Q: What chemical problem does this site on the Aeromicrobium anti-sigma factor antagonist pose for a nanobody?

A: The site is a mostly helical surface where leucine, isoleucine and valine lie beside lysine and arginine. A binder has to cover the greasy parts without stranding the charged groups away from water or a partner. All structures and binding effects here come from computation, not from experiment.

Q: These are the sequences, each numbered sequentially rather than by an antibody scheme.

Target: MTQQLTVGVRHEDPFTVIEVAGEIDIDTAPQLRDVVVEVTDAGADRLVFDLSGVTFVDSIGLGVFVLARKKMLLRQGSVAIVAPTRRVVAIFRISGLDELFRLRPTLAAVFADADPAEPA

Starting nanobody: QVQLVESGGGLVQPGGSLRLSCAASRSNDNTWETGWYRQAPGKERESVASHLIFGAPNYADSVKGRFTISRDNAKNTVYLQMNSLKPEDTAVYYCTTYDMEELTYSWGQGTQVTVSS

This is the structural model for those sequences.
Amino acid sequence: MTQQLTVGVRHEDPFTVIEVAGEIDIDTAPQLRDVVVEVTDAGADRLVFDLSGVTFVDSIGLGVFVLARKKMLLRQGSVAIVAPTRRVVAIFRISGLDELFRLRPTLAAVFADADPAEPA
Amino acid sequence: QVQLVESGGGLVQPGGSLRLSCAASRSNDNTWETGWYRQAPGKERESVASHLIFGAPNYADSVKGRFTISRDNAKNTVYLQMNSLKPEDTAVYYCTTYDMEELTYSWGQGTQVTVSS
Repeated sequence: MTQQLTVGVRHEDPFTVIEVAGEIDIDTAPQLRDVVVEVTDAGADRLVFDLSGVTFVDSIGLGVFVLARKKMLLRQGSVAIVAPTRRVVAIFRISGLDELFRLRPTLAAVFADADPAEPA
Repeated sequence: QVQLVESGGGLVQPGGSLRLSCAASRSNDNTWETGWYRQAPGKERESVASHLIFGAPNYADSVKGRFTISRDNAKNTVYLQMNSLKPEDTAVYYCTTYDMEELTYSWGQGTQVTVSS
């Protein structure tokens, strides 16, 4: 039996929020990849991964986020990560991905980044 | 579908150097990880070097300080610089790539490295 991963999608205009819970690894990465492809094909161009329910991510699983970023860059969109736990943040830092993604503790912080009144 | 072709192997004396190349048949913007494995006669295949597209590369303890993985994205080529070669480095060397969209590894056919006095 494969490890459990739950992936939900909801709209918070202009964002598509991908809610992830469980473990992200080689066994579960296809489930997350399929959702990324599905929302991208449906026209999403501002993705937010809410990793509040994520308990584990390995280096193979991290590739799915970089794939998502690549797909969003091709359509001049964006990817943001909600990572409220130190464990998830550390995994991104060890892989060097904290340089590619803005990690925020909450969805509210992600939405605040999109404020057009923010200084350059 | 992506083919990997290793080259640069050969016969070399202990203490010598070789540079292995791994050319991909076409560019692949979805490459997440590149690496080198080796298999000596009668032994299991073992990782030698690996590199996520970001971050620092990883090396087997037996080759640290002697081997360096690098890549040239414009040429779709991964390299393994092997210095201070020892007889125990004798093996067939394979390059690998991992595609983050297909979620699959690709392997080359291998190139022979022989280190003997």

How do they meet?

A: In the binder's CDR1, Asp29 and Asn30 hydrogen-bond to target Lys70, while Trp32 bonds to the backbone of Ser59 and covers Leu62, Gly63, Val66 and Leu97. In CDR2, Phe54 rests on target Leu97 and Leu100. CDR3 sets Tyr98, Met100, Glu101 and Leu103 against the helices. Each step changes the binder and is compared with the baseline, the best design so far.

Q: What does G55Y do in CDR2?

A: It ranks lower. Gly55 only grazes target Ser95, and with tyrosine the complex cannot be modelled reliably. The loop may need glycine's small size or backbone freedom, so Gly55 stays.

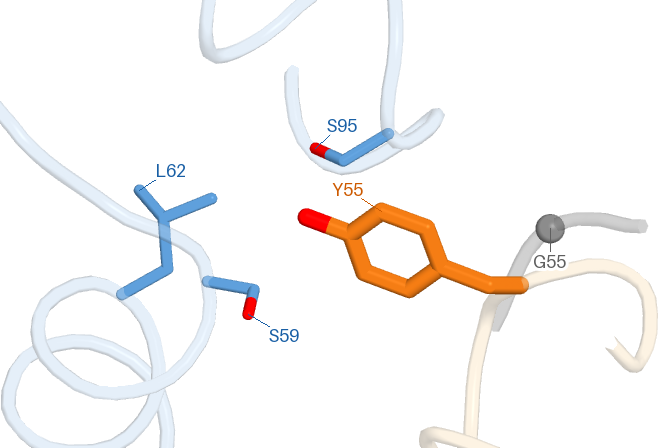
G55Y near target Ser59, Leu62 and Ser95, with the old side chain gray, the new one orange and the target's residues blue. In every panel, a dashed line is a polar contact in that particular model; the text goes by what most predictions agree on, which may be fewer bonds.

Q: And L52V together with L103V?

A: Predicted affinity rises, and both changes enter the baseline. In CDR2, Leu52 brushes target Ser59 and Ser95, whereas Val52 brushes only Ser59. Val103 keeps leucine's contacts with target Ala29, Pro30 and Arg33. Elsewhere, binder Glu33 now meets Ile60 and binder Tyr98 reaches Ile26. Shorter side chains may let the surfaces settle closer, though neither change can be credited alone.

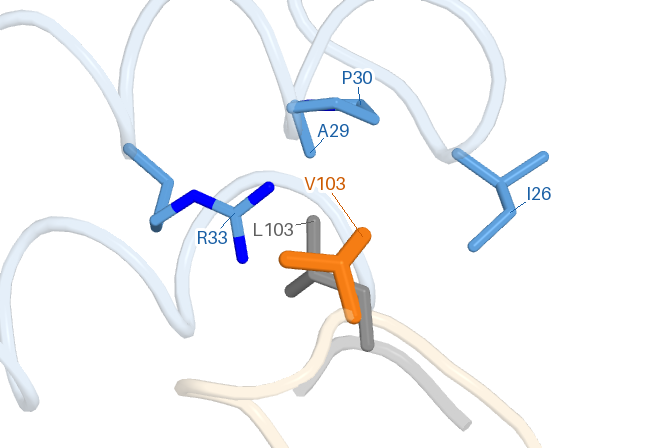
L103V beside target Ile26, Ala29, Pro30 and Arg33.

Q: What about W32Y with P57A?

A: The pair is predicted to be beneficial and is carried forward. Tyr32 preserves the hydrogen bond to the target's Ser59 backbone and lies against Ser59, Gly63 and Val66, giving up tryptophan's contacts with Ile60, Leu62 and Leu97. Binder Phe54 also leaves Val66. Neither residue at 57 touches the target consistently. The contacts don't explain the gain, which could come from either change.

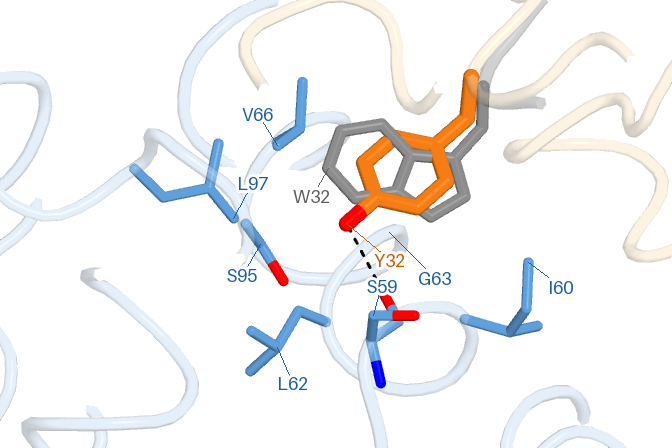
W32Y among target Ser59, Ile60, Leu62, Gly63, Val66 and Leu97.

Q: How do E101D and V103Q fare in CDR3?

A: They rank far lower and are dropped. Glu101 forms a salt bridge with target Lys71, leans on Leu67 and bonds through its backbone to Arg33, while Val103 covers Ala29 and Pro30. The variant has no dependable binding pose. Aspartate may fall short of the lysine, or polar glutamine may suit that nonpolar patch poorly.

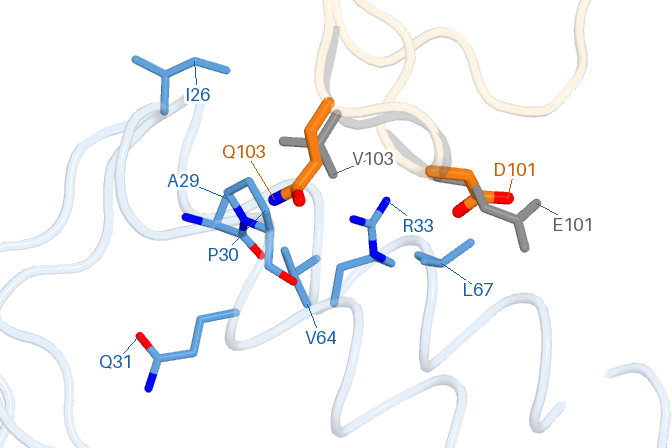
E101D and V103Q laid onto the earlier pose, near target Ala29, Pro30, Arg33 and Leu67.

Q: What happens with D29G in CDR1?

A: Predicted affinity falls sharply, so Asp29 remains. In the baseline it makes only a glancing contact with target Lys70. Glycine has no lasting contact, and the nanobody docks differently. Aspartate may help shape the loop or offer a favorable charge near the lysine.

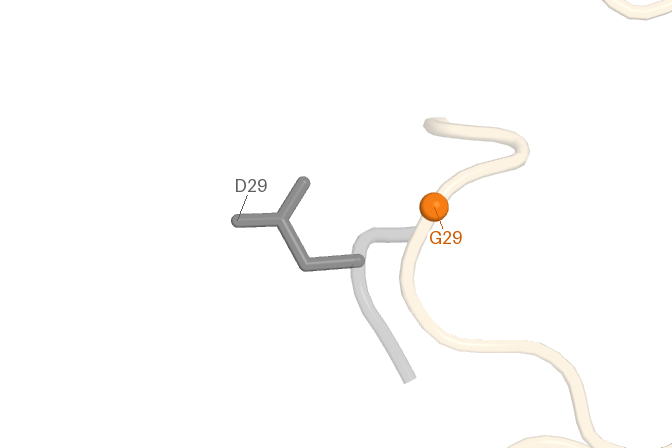
D29G, with the old binder laid onto the new pose and no target residue close enough to draw.

Q: And D29V at the same position?

A: This is predicted to be strongly deleterious, and the binder's placement becomes uncertain. Valine restores bulk near target Lys70 but has neither aspartate's charge nor its backbone preferences. Simply filling the space appears insufficient.

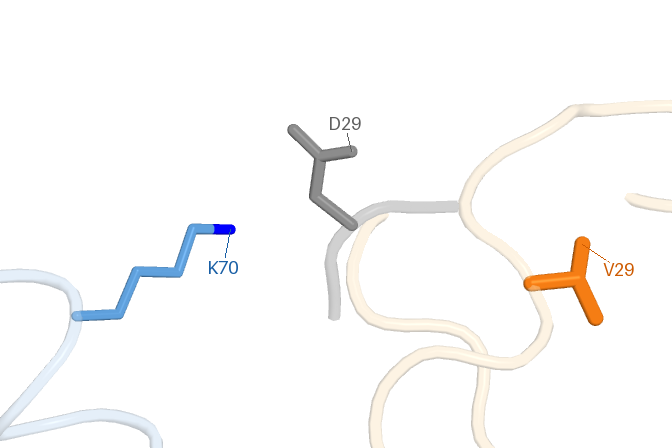
D29V laid onto the earlier pose, beside target Lys70.

Q: What do F54N and G55Q do together?

A: The variant ranks far below the baseline. Phe54 covers target Leu97 and Leu100, and in this baseline Gly55 makes a backbone-to-backbone hydrogen bond with Ser95. With the two amides, no convincing complex emerges. Losing glycine may contribute, given G55Y, but the two effects cannot be separated.

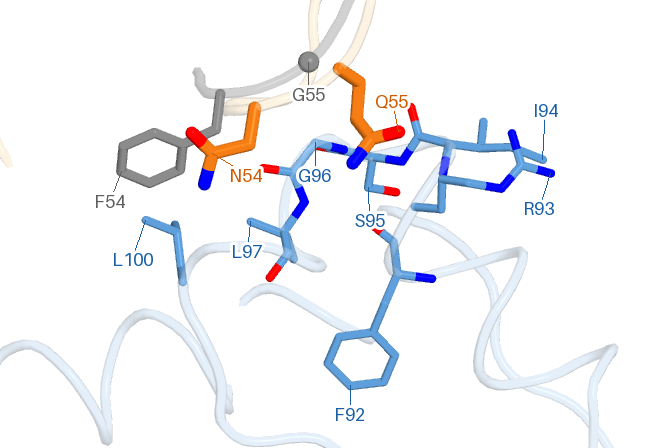
F54N and G55Q laid onto the earlier pose, near target Ser95, Gly96, Leu97 and Leu100.

Q: What about Y32W with E101D?

A: Predicted affinity falls steeply, and the pose is unresolved. The changes affect both Tyr32, bonded to the target's Ser59 backbone, and Glu101, paired with Lys71. Tryptophan is compatible with a docked complex in the starting design, and both E101D variants lack one. That casts suspicion on the shorter acid without isolating it.

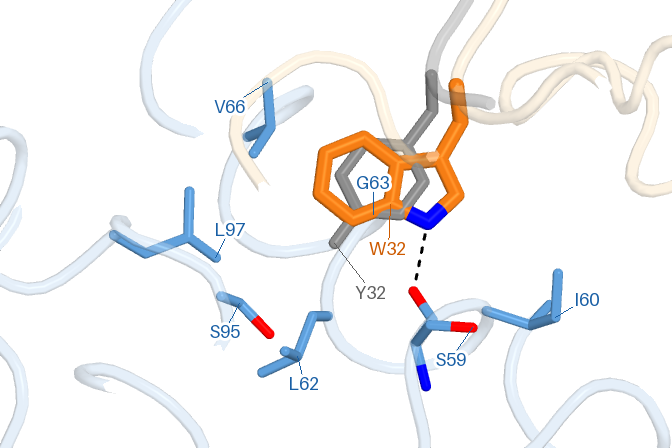
Y32W near target Ser59, Leu62, Gly63, Val66 and Leu97.

Q: How does N30D fare?

A: It ranks much lower, with no trustworthy pose. Asn30 hydrogen-bonds to target Lys70, so an acid might seem a natural partner. However, aspartate removes the amide's hydrogen-bond donor and puts another negative charge next to binder Asp29, either of which could unsettle CDR1.

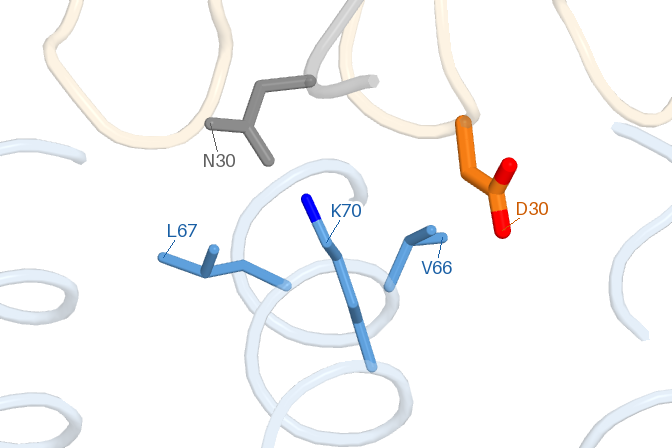
N30D laid onto the earlier pose, near target Val66, Leu67 and Lys70.

Q: What does M100L do in CDR3?

A: It is predicted to be deleterious, so methionine stays. Leucine touches the same target residues, Gly63, Val66 and Leu67. Binder Asp29 even gains a backbone hydrogen bond to Lys70, and Phe54 regains Val66. These contacts don't account for the loss, though an unbranched, flexible chain may follow the helix surface better.

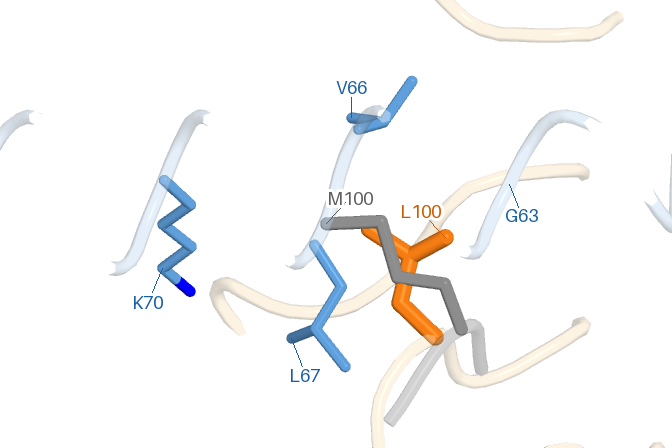
M100L against target Gly63, Val66, Leu67 and Lys70.

Q: And Y98E?

A: Predicted affinity falls a long way. The Tyr98 ring lies on target Ile26 and Ile60, while the glutamate variant cannot be placed with confidence. A carboxylate would presumably pay to shed water against two isoleucines, which offer it no partner.

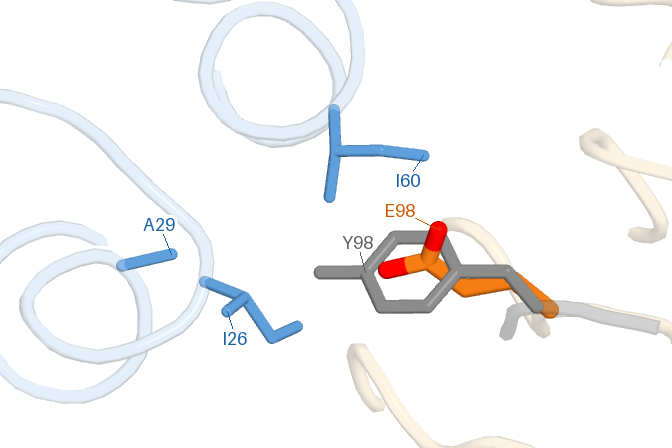
Y98E laid onto the earlier pose, near target Ile26, Ala29 and Ile60.

Q: What is the result of M100W?

A: The design ranks far lower and has no well-defined pose. Met100 fits over target Gly63, between Val66 and Leu67, where a rigid indole may be too bulky. Together with M100L, this suggests that shape matters here as well as hydrophobicity.

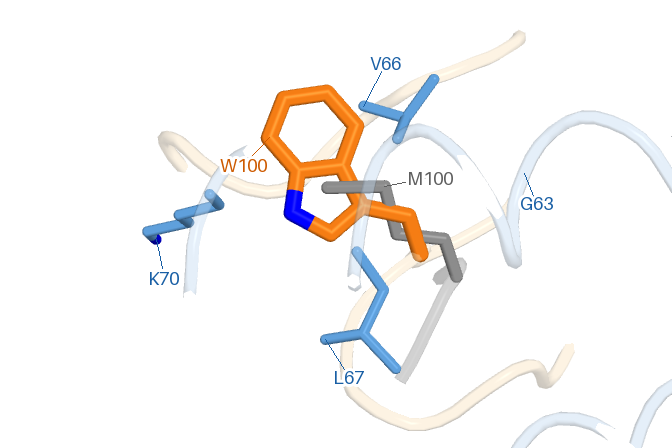
M100W near target Gly63, Val66, Leu67 and Lys70.

Q: What about N30P with Y98W?

A: The combination is predicted to be highly deleterious, and its docking is unclear. Proline cannot reproduce Asn30's side-chain chemistry at target Lys70, and it constrains the loop. Tryptophan puts a larger ring where Tyr98 meets Ile26 and Ile60. Either could be responsible.

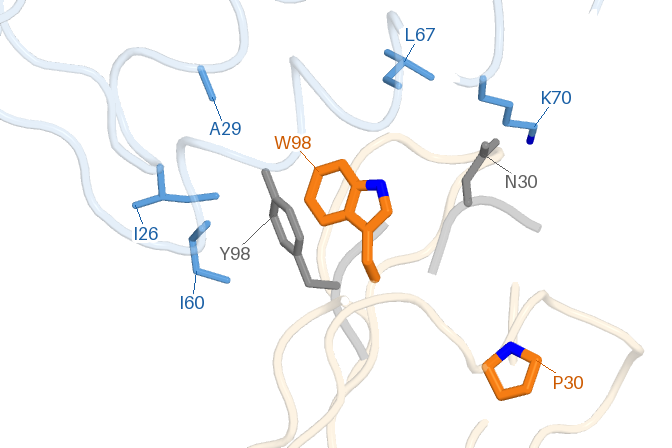
N30P and Y98W laid onto the earlier pose, near target Ile26, Ile60, Leu67 and Lys70.

Q: And D29I with F54W?

A: They rank well below the baseline, without a credible pose. Isoleucine removes the acid near target Lys70, and tryptophan enlarges the ring on Leu97 and Leu100. Since the single replacements of Asp29 are so costly, D29I could explain the result, leaving the effect of F54W unknown.

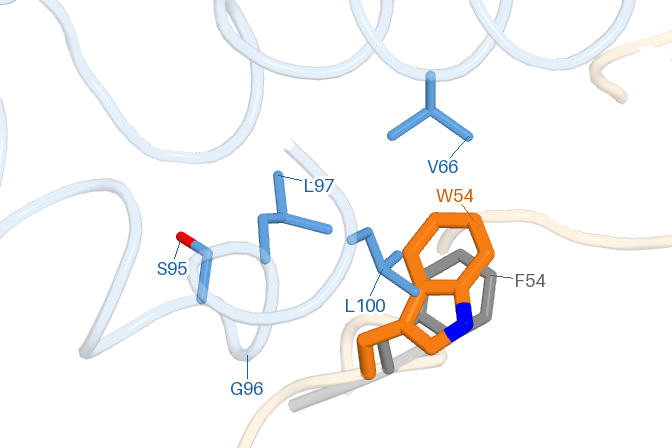
F54W laid onto the earlier pose, near target Val66, Ser95, Leu97 and Leu100.

Q: What does Y32I do?

A: Predicted affinity falls greatly, and no reliable complex is found. Tyr32 combines a flat ring over target Gly63 and Val66 with a hydrogen bond to the Ser59 backbone. Isoleucine has neither a ring nor a polar group, whereas tyrosine and tryptophan have both.

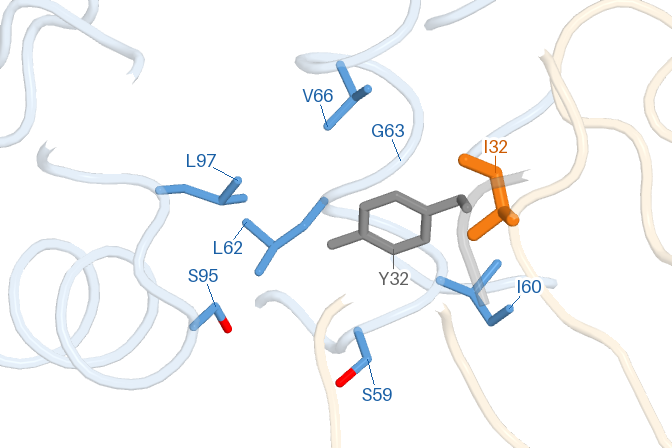
Y32I among target Ser59, Leu62, Gly63, Val66 and Leu97.

Q: How does Y98K fare?

A: It ranks far lower, leaving the binding mode in doubt. Lysine replaces the ring on target Ile26 and Ile60 with a flexible, charged chain. Both signs of charge now fare badly here, which suggests that this patch favors a neutral surface.

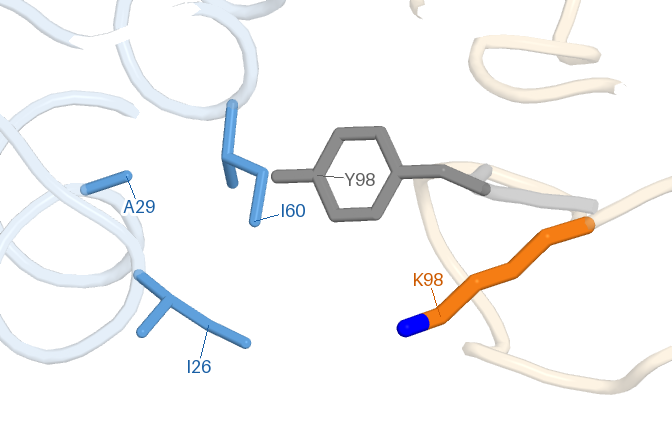
Y98K near target Ile26, Ala29 and Ile60.

Q: What about Y32W with M100L?

A: This pair is predicted to be strongly deleterious. Trp32 keeps the bond to target Ser59 and adds contacts with Ile60 and Leu62. Leu100 retains methionine's partners, and binder Asp29 gains a backbone bond to Lys70. The loss exceeds that of M100L alone, so tryptophan appears to add a cost in this setting despite touching more. The two side chains may crowd each other over Gly63 and Val66.

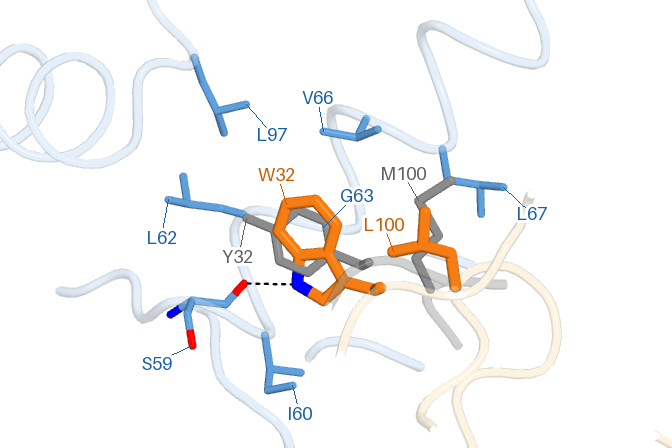
Y32W and M100L against target Ser59, Ile60, Leu62, Gly63, Val66 and Leu67.

Q: And F54E?

A: Predicted affinity rises greatly, and this becomes the baseline. Phe54 touches target Leu97 and Leu100, whereas Glu54 touches only Leu100. Binder Tyr32 and Val52 now take over Leu97, and Asp29 gains a backbone hydrogen bond to Lys70, although Gly55 loses its bond to Ser95. No salt bridge appears for glutamate. Removing the ring may let its neighbors close in while the carboxylate stays in water. That would also fit the F54N variant if G55Q causes its loss.

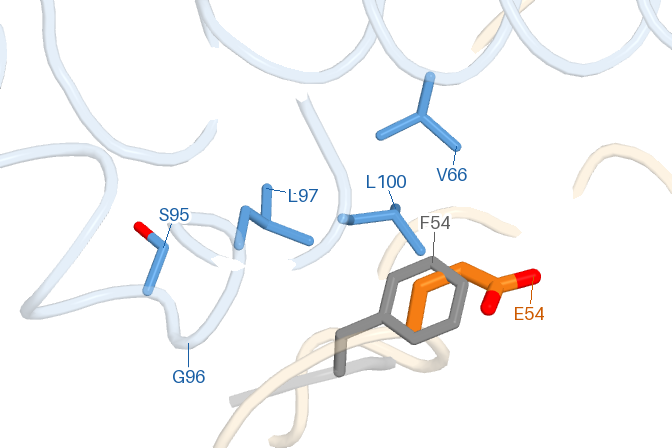
F54E near target Val66, Ser95, Gly96, Leu97 and Leu100.

Q: Which design is best overall?

A: The one carrying W32Y, L52V, F54E, P57A and L103V. It ranks far higher than the start, and its interface is predicted with confidence. In that model, binder Ala56 makes a backbone bond to target Ser95, and binder Tyr105 joins Tyr98 on Ile26 and Ile60.

Final nanobody: QVQLVESGGGLVQPGGSLRLSCAASRSNDNTYETGWYRQAPGKERESVASHVIEGAANYADSVKGRFTISRDNAKNTVYLQMNSLKPEDTAVYYCTTYDMEEVTYSWGQGTQVTVSS

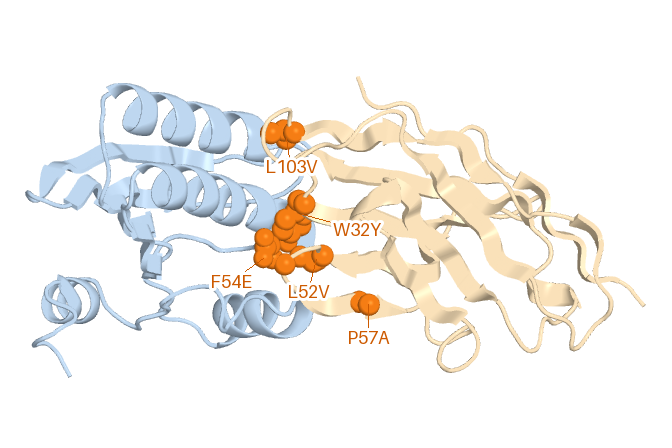
The whole final complex, with the target pale blue, the binder pale orange and the side chains that differ from the start as orange spheres.

Q: What does this target want from a binder?

A: At the center, the predictions favor an aromatic hydrogen-bond donor at binder position 32, preferably tyrosine, reaching the target's Ser59 backbone. They favor flexible methionine at 100 over target Gly63, Val66 and Leu67, and tyrosine at 98 on Ile26 and Ile60.

Around that core, they favor Asp29 and Asn30 facing target Lys70, glycine at 55, and glutamate over phenylalanine at 54. Glu101 reaching target Lys71 and compact valines at 52 and 103 are also favored, though that evidence comes only from paired changes.

They argue against charge at 98, leucine or tryptophan at 100, isoleucine at 32, tyrosine at 55, an acid at 30, and removing the acid at 29. Extra contacts alone are no assurance of higher predicted affinity.